The target is an SMI1/KNR4 family protein from Actinomycetes, or possibly one domain of it. Its site combines hydrophobic side chains on strands, a short helical region, and loops rich in acidic and aromatic residues.

Target sequence: MDTDSTGNPPTTTADRLARIDEVLTLPFPAGEESEDSGARSSGPGHHLLILRASQDFWDDRSPEVVEPAEQEIEVEFSALATALSERWGEPETVDLWPFLDRDDDAGVAPEPIGQLCNLAGSMQVWRVPGGTRWLGLAVGQADPEFPIWLLAGVGESAILPG

The starting design is a 90-residue helical minibinder: SLQLIMFYNQLDKRLKKKFSKEEREEVKELFKKFMKALKAGDPAMAALYLGKFGSKARELIKDINDKKIEKMFENLKKAMQKELEKLESQ

Folding the sequences together gives this model.
């Protein structure tokens, strides 16, 4: 783990699990913070991570390019979700679509859901044993030109539906 | 960078309440061009698009007198400048 200091995202399921475990030890900061690599952003009540990124699509967004890139990340998502489920039990599926277009002044989604809903349609959520935190895992994309991301979000259990 | 995307999304979500998609489109495209220039490792083009982004975003928001939008804009601009400085020092 530490011998790979290139700043690249984790490349194996084991590396991604170790990254998640590391981030789960971090307190939530009082203000907005980010890692120098750009792969983690944190703030009050949340952490948000990139665990894998595809190529970008500035020059070619055809299905023949995008679909295989997405499939690779979906395979990695499934492997990680299986490993997390072995540790923490069956996840809950949380639909993120209802949080789109919410009025910021009247009903802002608590972070990290507010950002995740702009990136992904749904997430798999585990309540982390021994505390008040959850871990959500999603496949998302900021806009069609940007890379497809394997994302993890950490938040407080009090904000989850149900 | 994840932080730049998050800051842009926060600003845009609030801008959507006051401006149409058409009014916001050029600001969004300039932000994307800045991001592309950062990815390509091109500090001259990143600086160009940061300047254009700043000018167009300021023009869009100058008359709405919304201190939260102004703070969000300044936070995003500062973060973009920081990424440009990192690129220039490589």
């Amino acid at each position: 783990m530490d011998t790979d200091s290139t700043g690249n995202p984790p490349t194996t399921t084991a590396d991604r699990l170790a990254r998640i475990d590391e981030v789960l030890t971090l307190p939530f900061p009082a203000g907005e913070e980010s890692e120098d690599s750009g792969a983690r952003s944190s703030g009050p009540g949340h952490h948000l991570l990139i665990l894998r990124a595809s190529q970008d699509f500035w020059d070619d967004r055809s299905p023949e390019v995008v679909e295989p890139a997405e499939q690779e990340i979906e395979v990695e998502f499934s492997a990680l979700a299986t490993a997390l489920s072995e540790r923490w039990g069956e996840p809950e599926t949380v639909d993120l679509w209802p949080f789109l277009d919410r009025d910021d002044d009247a009903g802002v989604a608590p972070e990290p859901i507010g950002q995740l809903c702009n990136l992904a349609g749904s997430m798999q959520v585990w309540r982390v044993p021994g505390g008040t935190r959850w871990l959500g895992l999603a496949v998302g994309q900021a806009d069609p030109e940007f890379p497809i991301w394997l994302l993890a979000g950490v938040g407080e259990s009090a904000i989850l539906p149900g | 960078s994840l932080q730049l995307i998050m800051f842009y999304n926060q600003l845009d979500k609030r801008l959507k309440k006051k401006f149409s998609k058409e009014e916001r489109e050029e600001v969004k495209e300039l932000f994307k061009k800045f991001m592309k220039a950062l990815k390509a490792g091109d500090p001259a083009m990143a600086a160009l698009y940061l300047g254009k982004f700043g000018s167009k975003a300021r023009e869009l928001i100058k008359d709405i007198n919304d201190k939260k939008i102004e703070k969000m804009f300044e936070n995003l601009k500062k973060a973009m400048q920081k990424e440009l400085e990192k690129l220039e020092s490589q």

All structures and outcomes here are computed predictions, not laboratory measurements. Each step alters the reference, meaning the best design so far. Changes are always in the binder, and the residues they contact belong to the target.

## Step 1: E70R

Problem: Glu70, in helix 4, has no steady target contact. What is the predicted binding consequence of E70R?

Solution: Reduced binding is predicted, and the reference stays. The variant has no reliable pose, which the contacts do not explain.

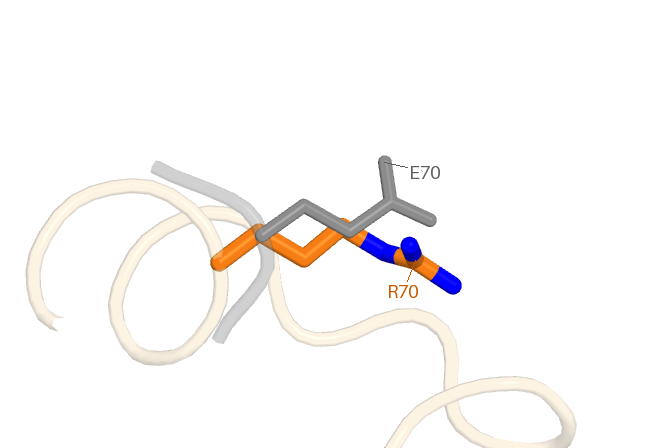
E70R, with no target residue near enough to draw; close-ups show old side chains in gray, new ones in orange and target residues in blue. Dashes in these pictures mark polar contacts in a single prediction; the text goes by what most predictions agree on, which may be fewer bonds.

## Step 2: I5T and K13R

Problem: In helix 1, Ile5 rests against Ala142 and Phe146, and Lys13 against Asp104. Do I5T and K13R damage the interface?

Solution: Yes, predicted binding suffers greatly, and both are dropped. No dependable pose emerges. Polar threonine may suit the hydrophobic surface poorly, but neither change is tested alone.

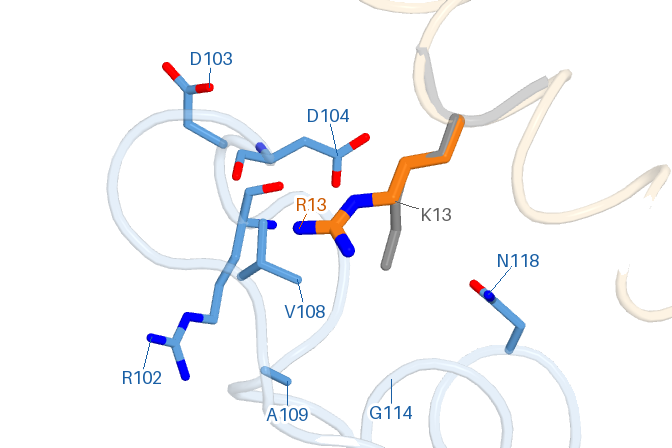
K13R, overlaid on the earlier pose, near target Asp104, Gly114 and Asn118.

## Step 3: K32N and K36N

Problem: In helix 2, Lys32 and Lys36 touch Trp58. Lys32 also meets Phe146 and forms salt bridges with Asp143 and Glu145. With K32N and K36N, would binding get stronger?

Solution: No, it is predicted to weaken sharply, so the reference stays. The pose is uncertain. Short, polar asparagines probably cover the aromatic rings poorly.

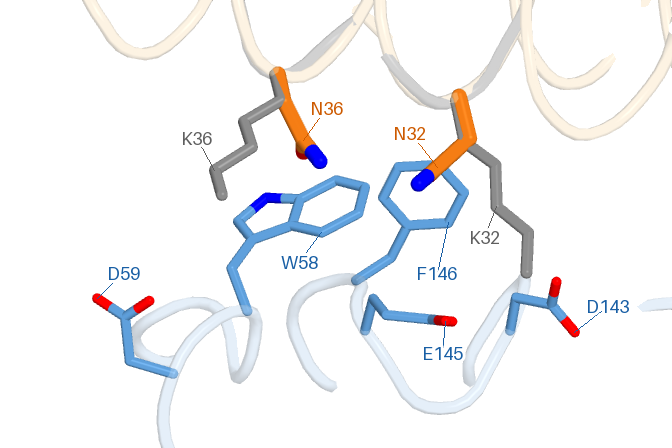
K32N and K36N, overlaid on the earlier pose, near target Trp58, Asp143, Glu145 and Phe146.

## Step 4: L2M and F7Y

Problem: In helix 1, Leu2 lies against residues including Leu48, Ile50 and Trp149, with a backbone hydrogen bond to Gly38. Phe7 touches Glu32. How does binding shift, if at all, with L2M and F7Y?

Solution: Predicted binding barely shifts, and neither is kept. Met2 touches Gly38, Ala39 and Ile50, while Tyr7 has no steady partner. Binder Met6 now reaches Trp149, perhaps compensating.

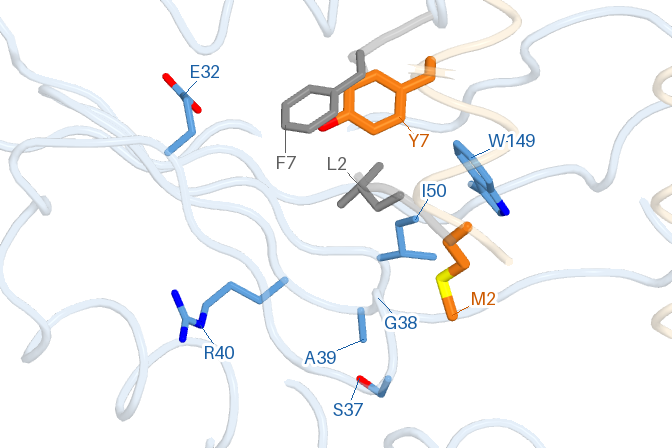
L2M and F7Y with target Glu32, Gly38, Ile50 and Trp149.

## Step 5: L2F and K32R

Problem: Leu2 occupies the Ile50–Trp149 patch, and Lys32 pairs with Asp143 and Glu145. Is binding preserved with L2F and K32R?

Solution: Yes, it is essentially preserved in the prediction, and the reference stays. In a shifted pose, Phe2 still meets Ile50 and Trp149, while Arg32 touches Trp58 and pairs with Asp59. The new contacts seem to balance the lost ones.

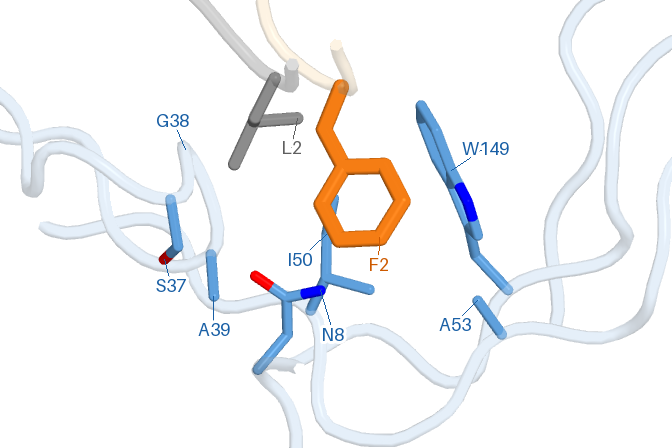
L2F with target Ile50, Ala53 and Trp149.

## Step 6: M6Q and K32M

Problem: Met6, in helix 1, touches Ser41 and Gln115, and Lys32 spans acidic and aromatic residues. What do M6Q and K32M mean for binding?

Solution: Predicted binding is reduced, and both are dropped. The pose moves, placing Gln6 against Trp149. Met32 retains Trp58 and Phe146 but forms no salt bridges. A polar amide on a hydrophobic patch may be the cost, though the changes cannot be separated.

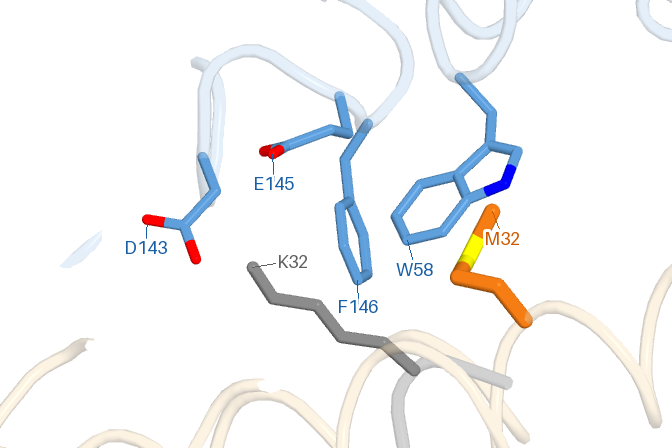
K32M with target Trp58, Asp143, Glu145 and Phe146.

## Step 7: N9E and K32H

Problem: Asn9, in helix 1, grazes Gln115 and Asn118, while Lys32 holds its salt bridges. Do N9E and K32H damage the interface?

Solution: Yes, binding is expected to suffer, and the reference stays. The pose is unresolved. Added negative charge may be unwelcome on this acidic target, or histidine may fit poorly.

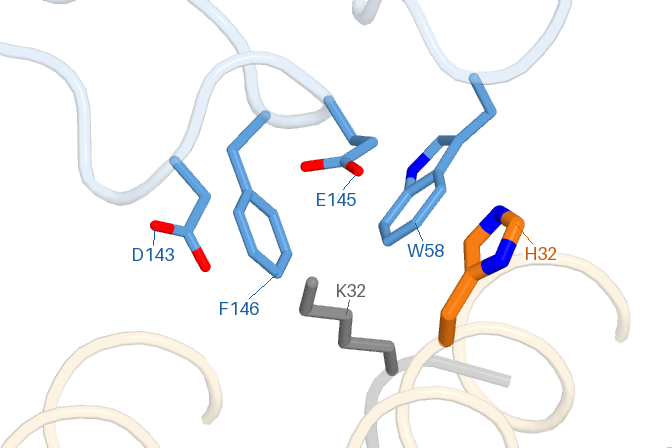
K32H with target Trp58, Asp143, Glu145 and Phe146.

## Step 8: M6V and Q10R

Problem: Met6 touches Ser41 and Gln115, and nearby Gln10 only brushes Glu111 and Gln115. Would M6V and Q10R strengthen binding?

Solution: No, predicted binding weakens greatly, and neither is kept. No reliable pose appears. Valine is shorter than methionine and less favorable in a helix, which may contribute.

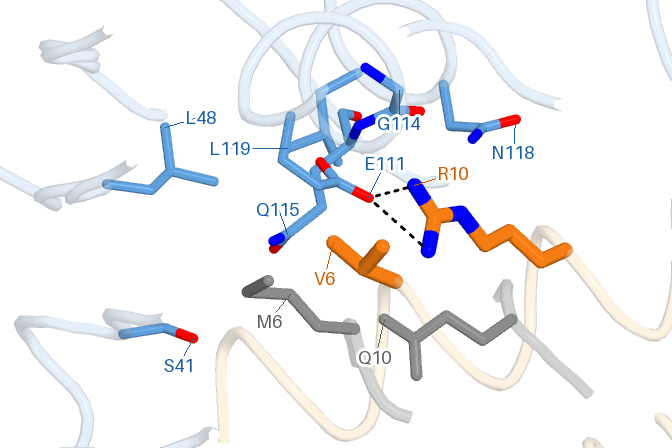
M6V and Q10R with target Ser41, Leu48, Glu111 and Gln115.

## Step 9: R14L and K32I

Problem: Arg14, in helix 1, forms a salt bridge with Asp105, as Lys32 does with Asp143 and Glu145. How does binding shift with R14L and K32I?

Solution: Predicted binding shifts strongly upward, making this the new reference. Leu14 merely grazes Asp104, while Ile32 lies against Trp58, Glu145 and Phe146. The binder settles differently, with Ile5 reaching Pro147 and Met6 reaching Trp149. Better hydrophobic fit plausibly outweighs the lost salt bridges, though neither change earns sole credit.

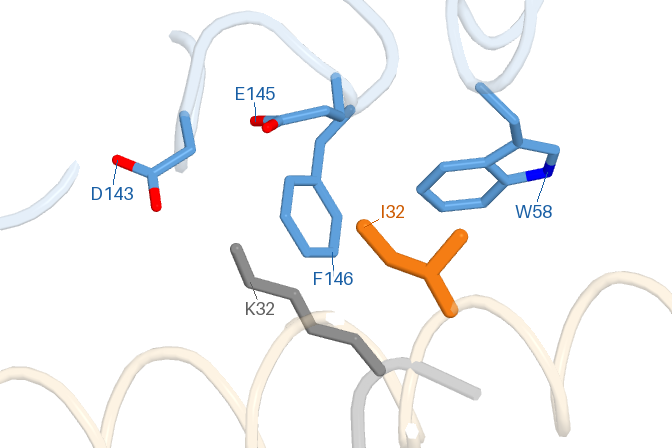
K32I with target Trp58, Glu145 and Phe146.

## Step 10: I5H and F31Y

Problem: Ile5 now contacts Phe146, Pro147 and Trp149. Phe31, in helix 2, also touches Phe146. Is binding preserved with I5H and F31Y?

Solution: No, predicted binding is much reduced, and the reference stays. Both new residues keep the same partners, so contacts alone do not explain this. Burying polar groups may be costly.

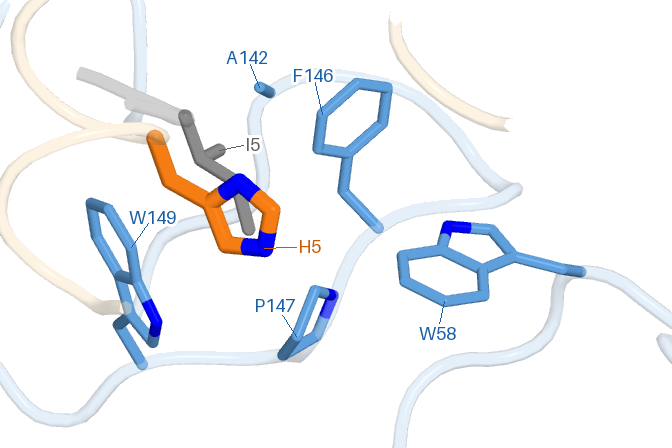
I5H with target Phe146, Pro147 and Trp149.

## Step 11: K13R and F31L

Problem: Lys13 now hydrogen-bonds to the Gly114 backbone and touches Asn118, while Phe31 meets Phe146. What is the binding consequence of K13R and F31L?

Solution: Enhanced binding is predicted, and both join the reference. Arg13 keeps those contacts and fits against Gly114, while Leu31 scarcely reaches Phe146. Binder Tyr8 and Asn9 gain hydrogen bonds to Asp143 and the Gln115 backbone, which may explain the gain. The result casts suspicion on I5T in step 2, although the background differs.

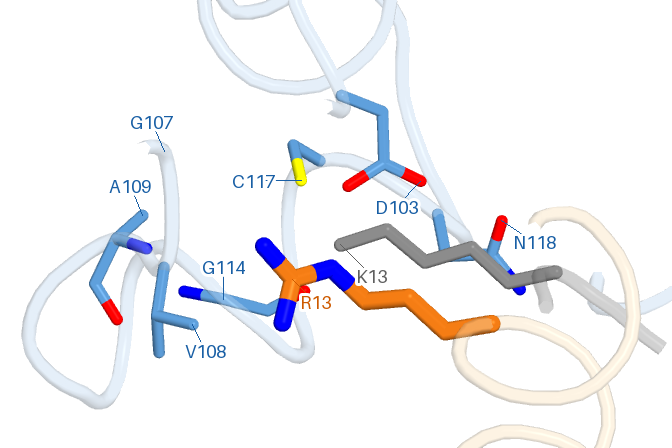
K13R with target Gly114, Cys117 and Asn118.

## Step 12: L2M and M35L

Problem: Leu2 touches Thr6, Gly38, Ile50 and Trp149. Met35, in helix 2, rests on Trp58. Do L2M and M35L damage the interface?

Solution: No, predicted binding holds, but the reference stays. Met2 still covers Ile50 and Trp149, and Leu35 keeps Trp58, suggesting that similar hydrophobic side chains can substitute here.

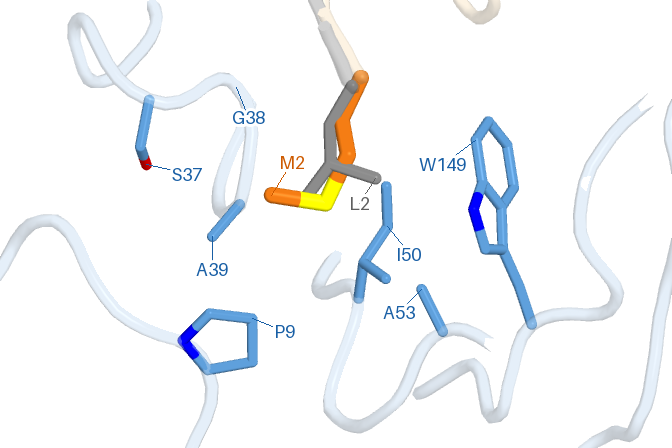
L2M with target Gly38, Ala39, Ile50 and Trp149.

## Step 13: K28R

Problem: Lys28, in helix 2, touches Phe146 and forms salt bridges with Asp143 and Glu145. Would K28R strengthen binding?

Solution: No, predicted binding weakens sharply, and the change is dropped. The pose becomes uncertain. Since the charge is unchanged, arginine's bulkier tip probably fits this spot poorly.

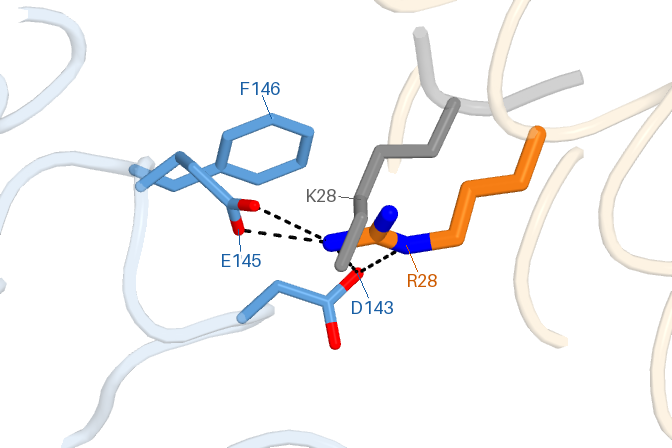
K28R with target Asp143, Glu145 and Phe146.

## Step 14: I5Y and M35W

Problem: Ile5 sits against Phe146, Pro147 and Trp149, and Met35 against Trp58. How does binding shift with I5Y and M35W?

Solution: Predicted binding shifts far downward, so the reference stays. No dependable pose forms, perhaps because one or both large rings crowd the target's own aromatics.

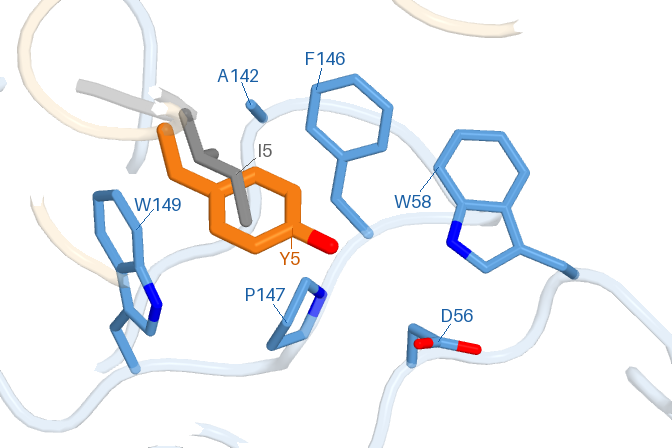
I5Y with target Phe146, Pro147 and Trp149.

## Step 15: N9I

Problem: Asn9 now hydrogen-bonds to Asn118 and the Gln115 backbone, and touches Leu119. Is binding preserved with N9I?

Solution: No, predicted binding is reduced, and Asn9 stays. In a shifted pose, Ile9 touches Asn118, Leu119 and Ala142 without those hydrogen bonds. The amide likely helps position helix 1.

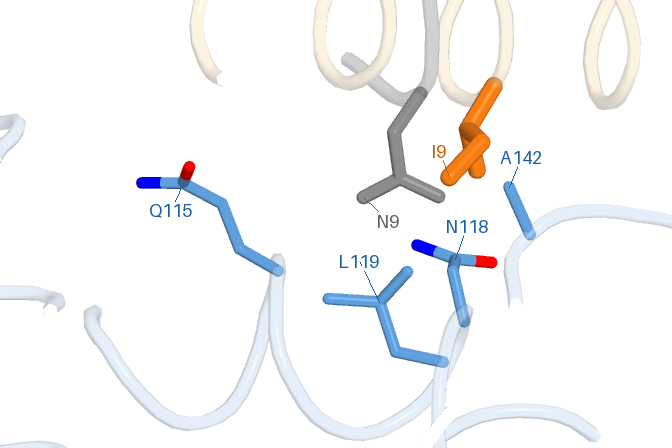
N9I with target Gln115, Asn118, Leu119 and Ala142.

## Step 16: Q10R

Problem: Gln10 lies against Gln115. What is the binding consequence of Q10R?

Solution: Enhanced binding is predicted, giving a new reference. Arg10 keeps Gln115 and reaches Glu32 for a salt bridge, the likely benefit. Binder Asp12 also gains a hydrogen bond to Asn118. The loss in step 8 may therefore reflect M6V or the earlier background.

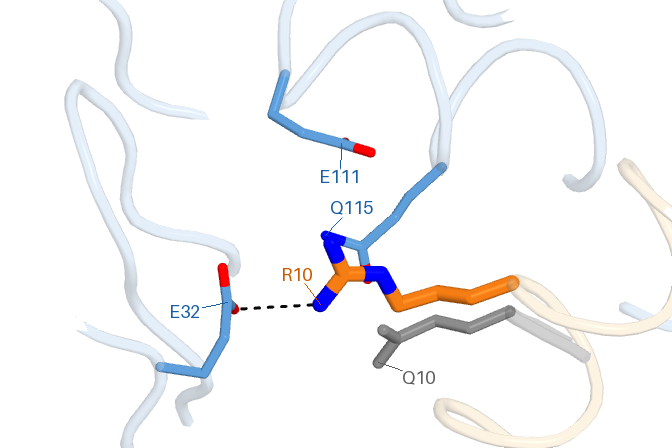
Q10R with target Glu32, Glu111 and Gln115.

## Step 17: R10Y and K17E

Problem: Arg10 pairs with Glu32 and touches Gln115. Lys17, in helix 1, brushes Leu100 and Asp103. Do R10Y and K17E damage the interface?

Solution: Yes, predicted binding suffers greatly, and both are dropped. Tyr10 keeps only Gln115, Glu17 has no steady partner, and binder Asn9 and Asp12 lose hydrogen bonds to Asn118. The lost salt bridge and added negative charge may both contribute.

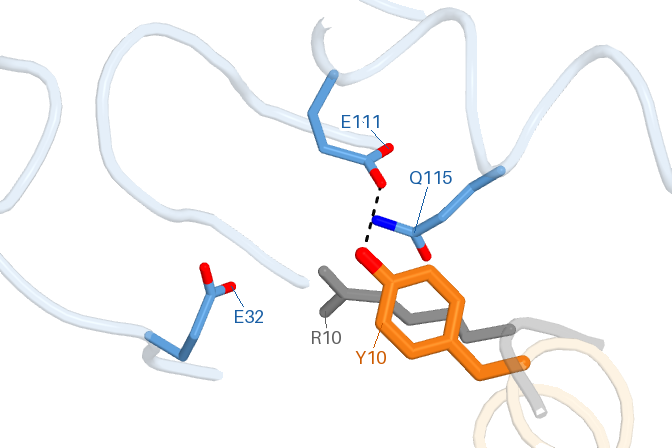
R10Y with target Glu32, Glu111 and Gln115.

## What the predictions favor

The best design comes from step 16. It carries Q10R, K13R, R14L, F31L and K32I, and is predicted to bind far better than the start.

Final sequence: SLQLIMFYNRLDRLLKKKFSKEEREEVKELLIKFMKALKAGDPAMAALYLGKFGSKARELIKDINDKKIEKMFENLKKAMQKELEKLESQ

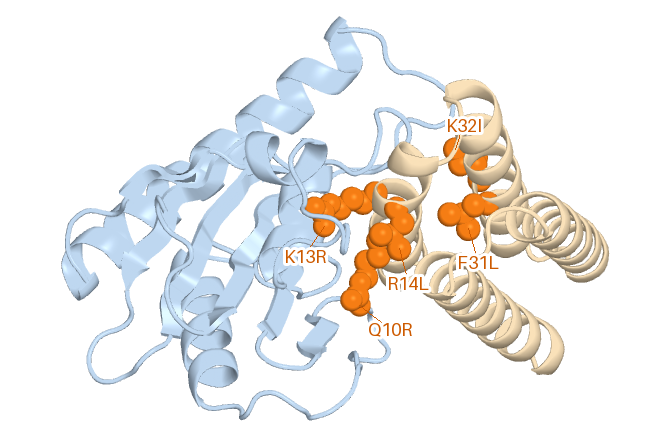
The final complex, with the target pale blue, the binder pale orange and side chains differing from the start as orange spheres.

The predictions favor hydrophobic side chains at binder positions 2, 5 and 6, covering the target's Leu48, Ile50, Phe146, Pro147 and Trp149. Position 2 appears flexible, whereas every variant replacing Ile5 or Met6 fares worse, always alongside another change. Binder Ile32 and Met35 cover the target's Trp58 and Phe146.

Polar contacts appear to need particular shapes: binder Asn9 for the target's Gln115 and Asn118, Arg10 for Glu32, Arg13 beside Gly114, and Lys28 for Asp143 and Glu145. Binder Lys36 and Lys39 flank the target's Trp58 and pair with its Asp59 and Asp56.

The predictions disfavor arginine at binder position 28 and isoleucine at 9. Less certainly, they argue against polar or oversized residues on the hydrophobic patches, and against extra negative charge facing this acidic target.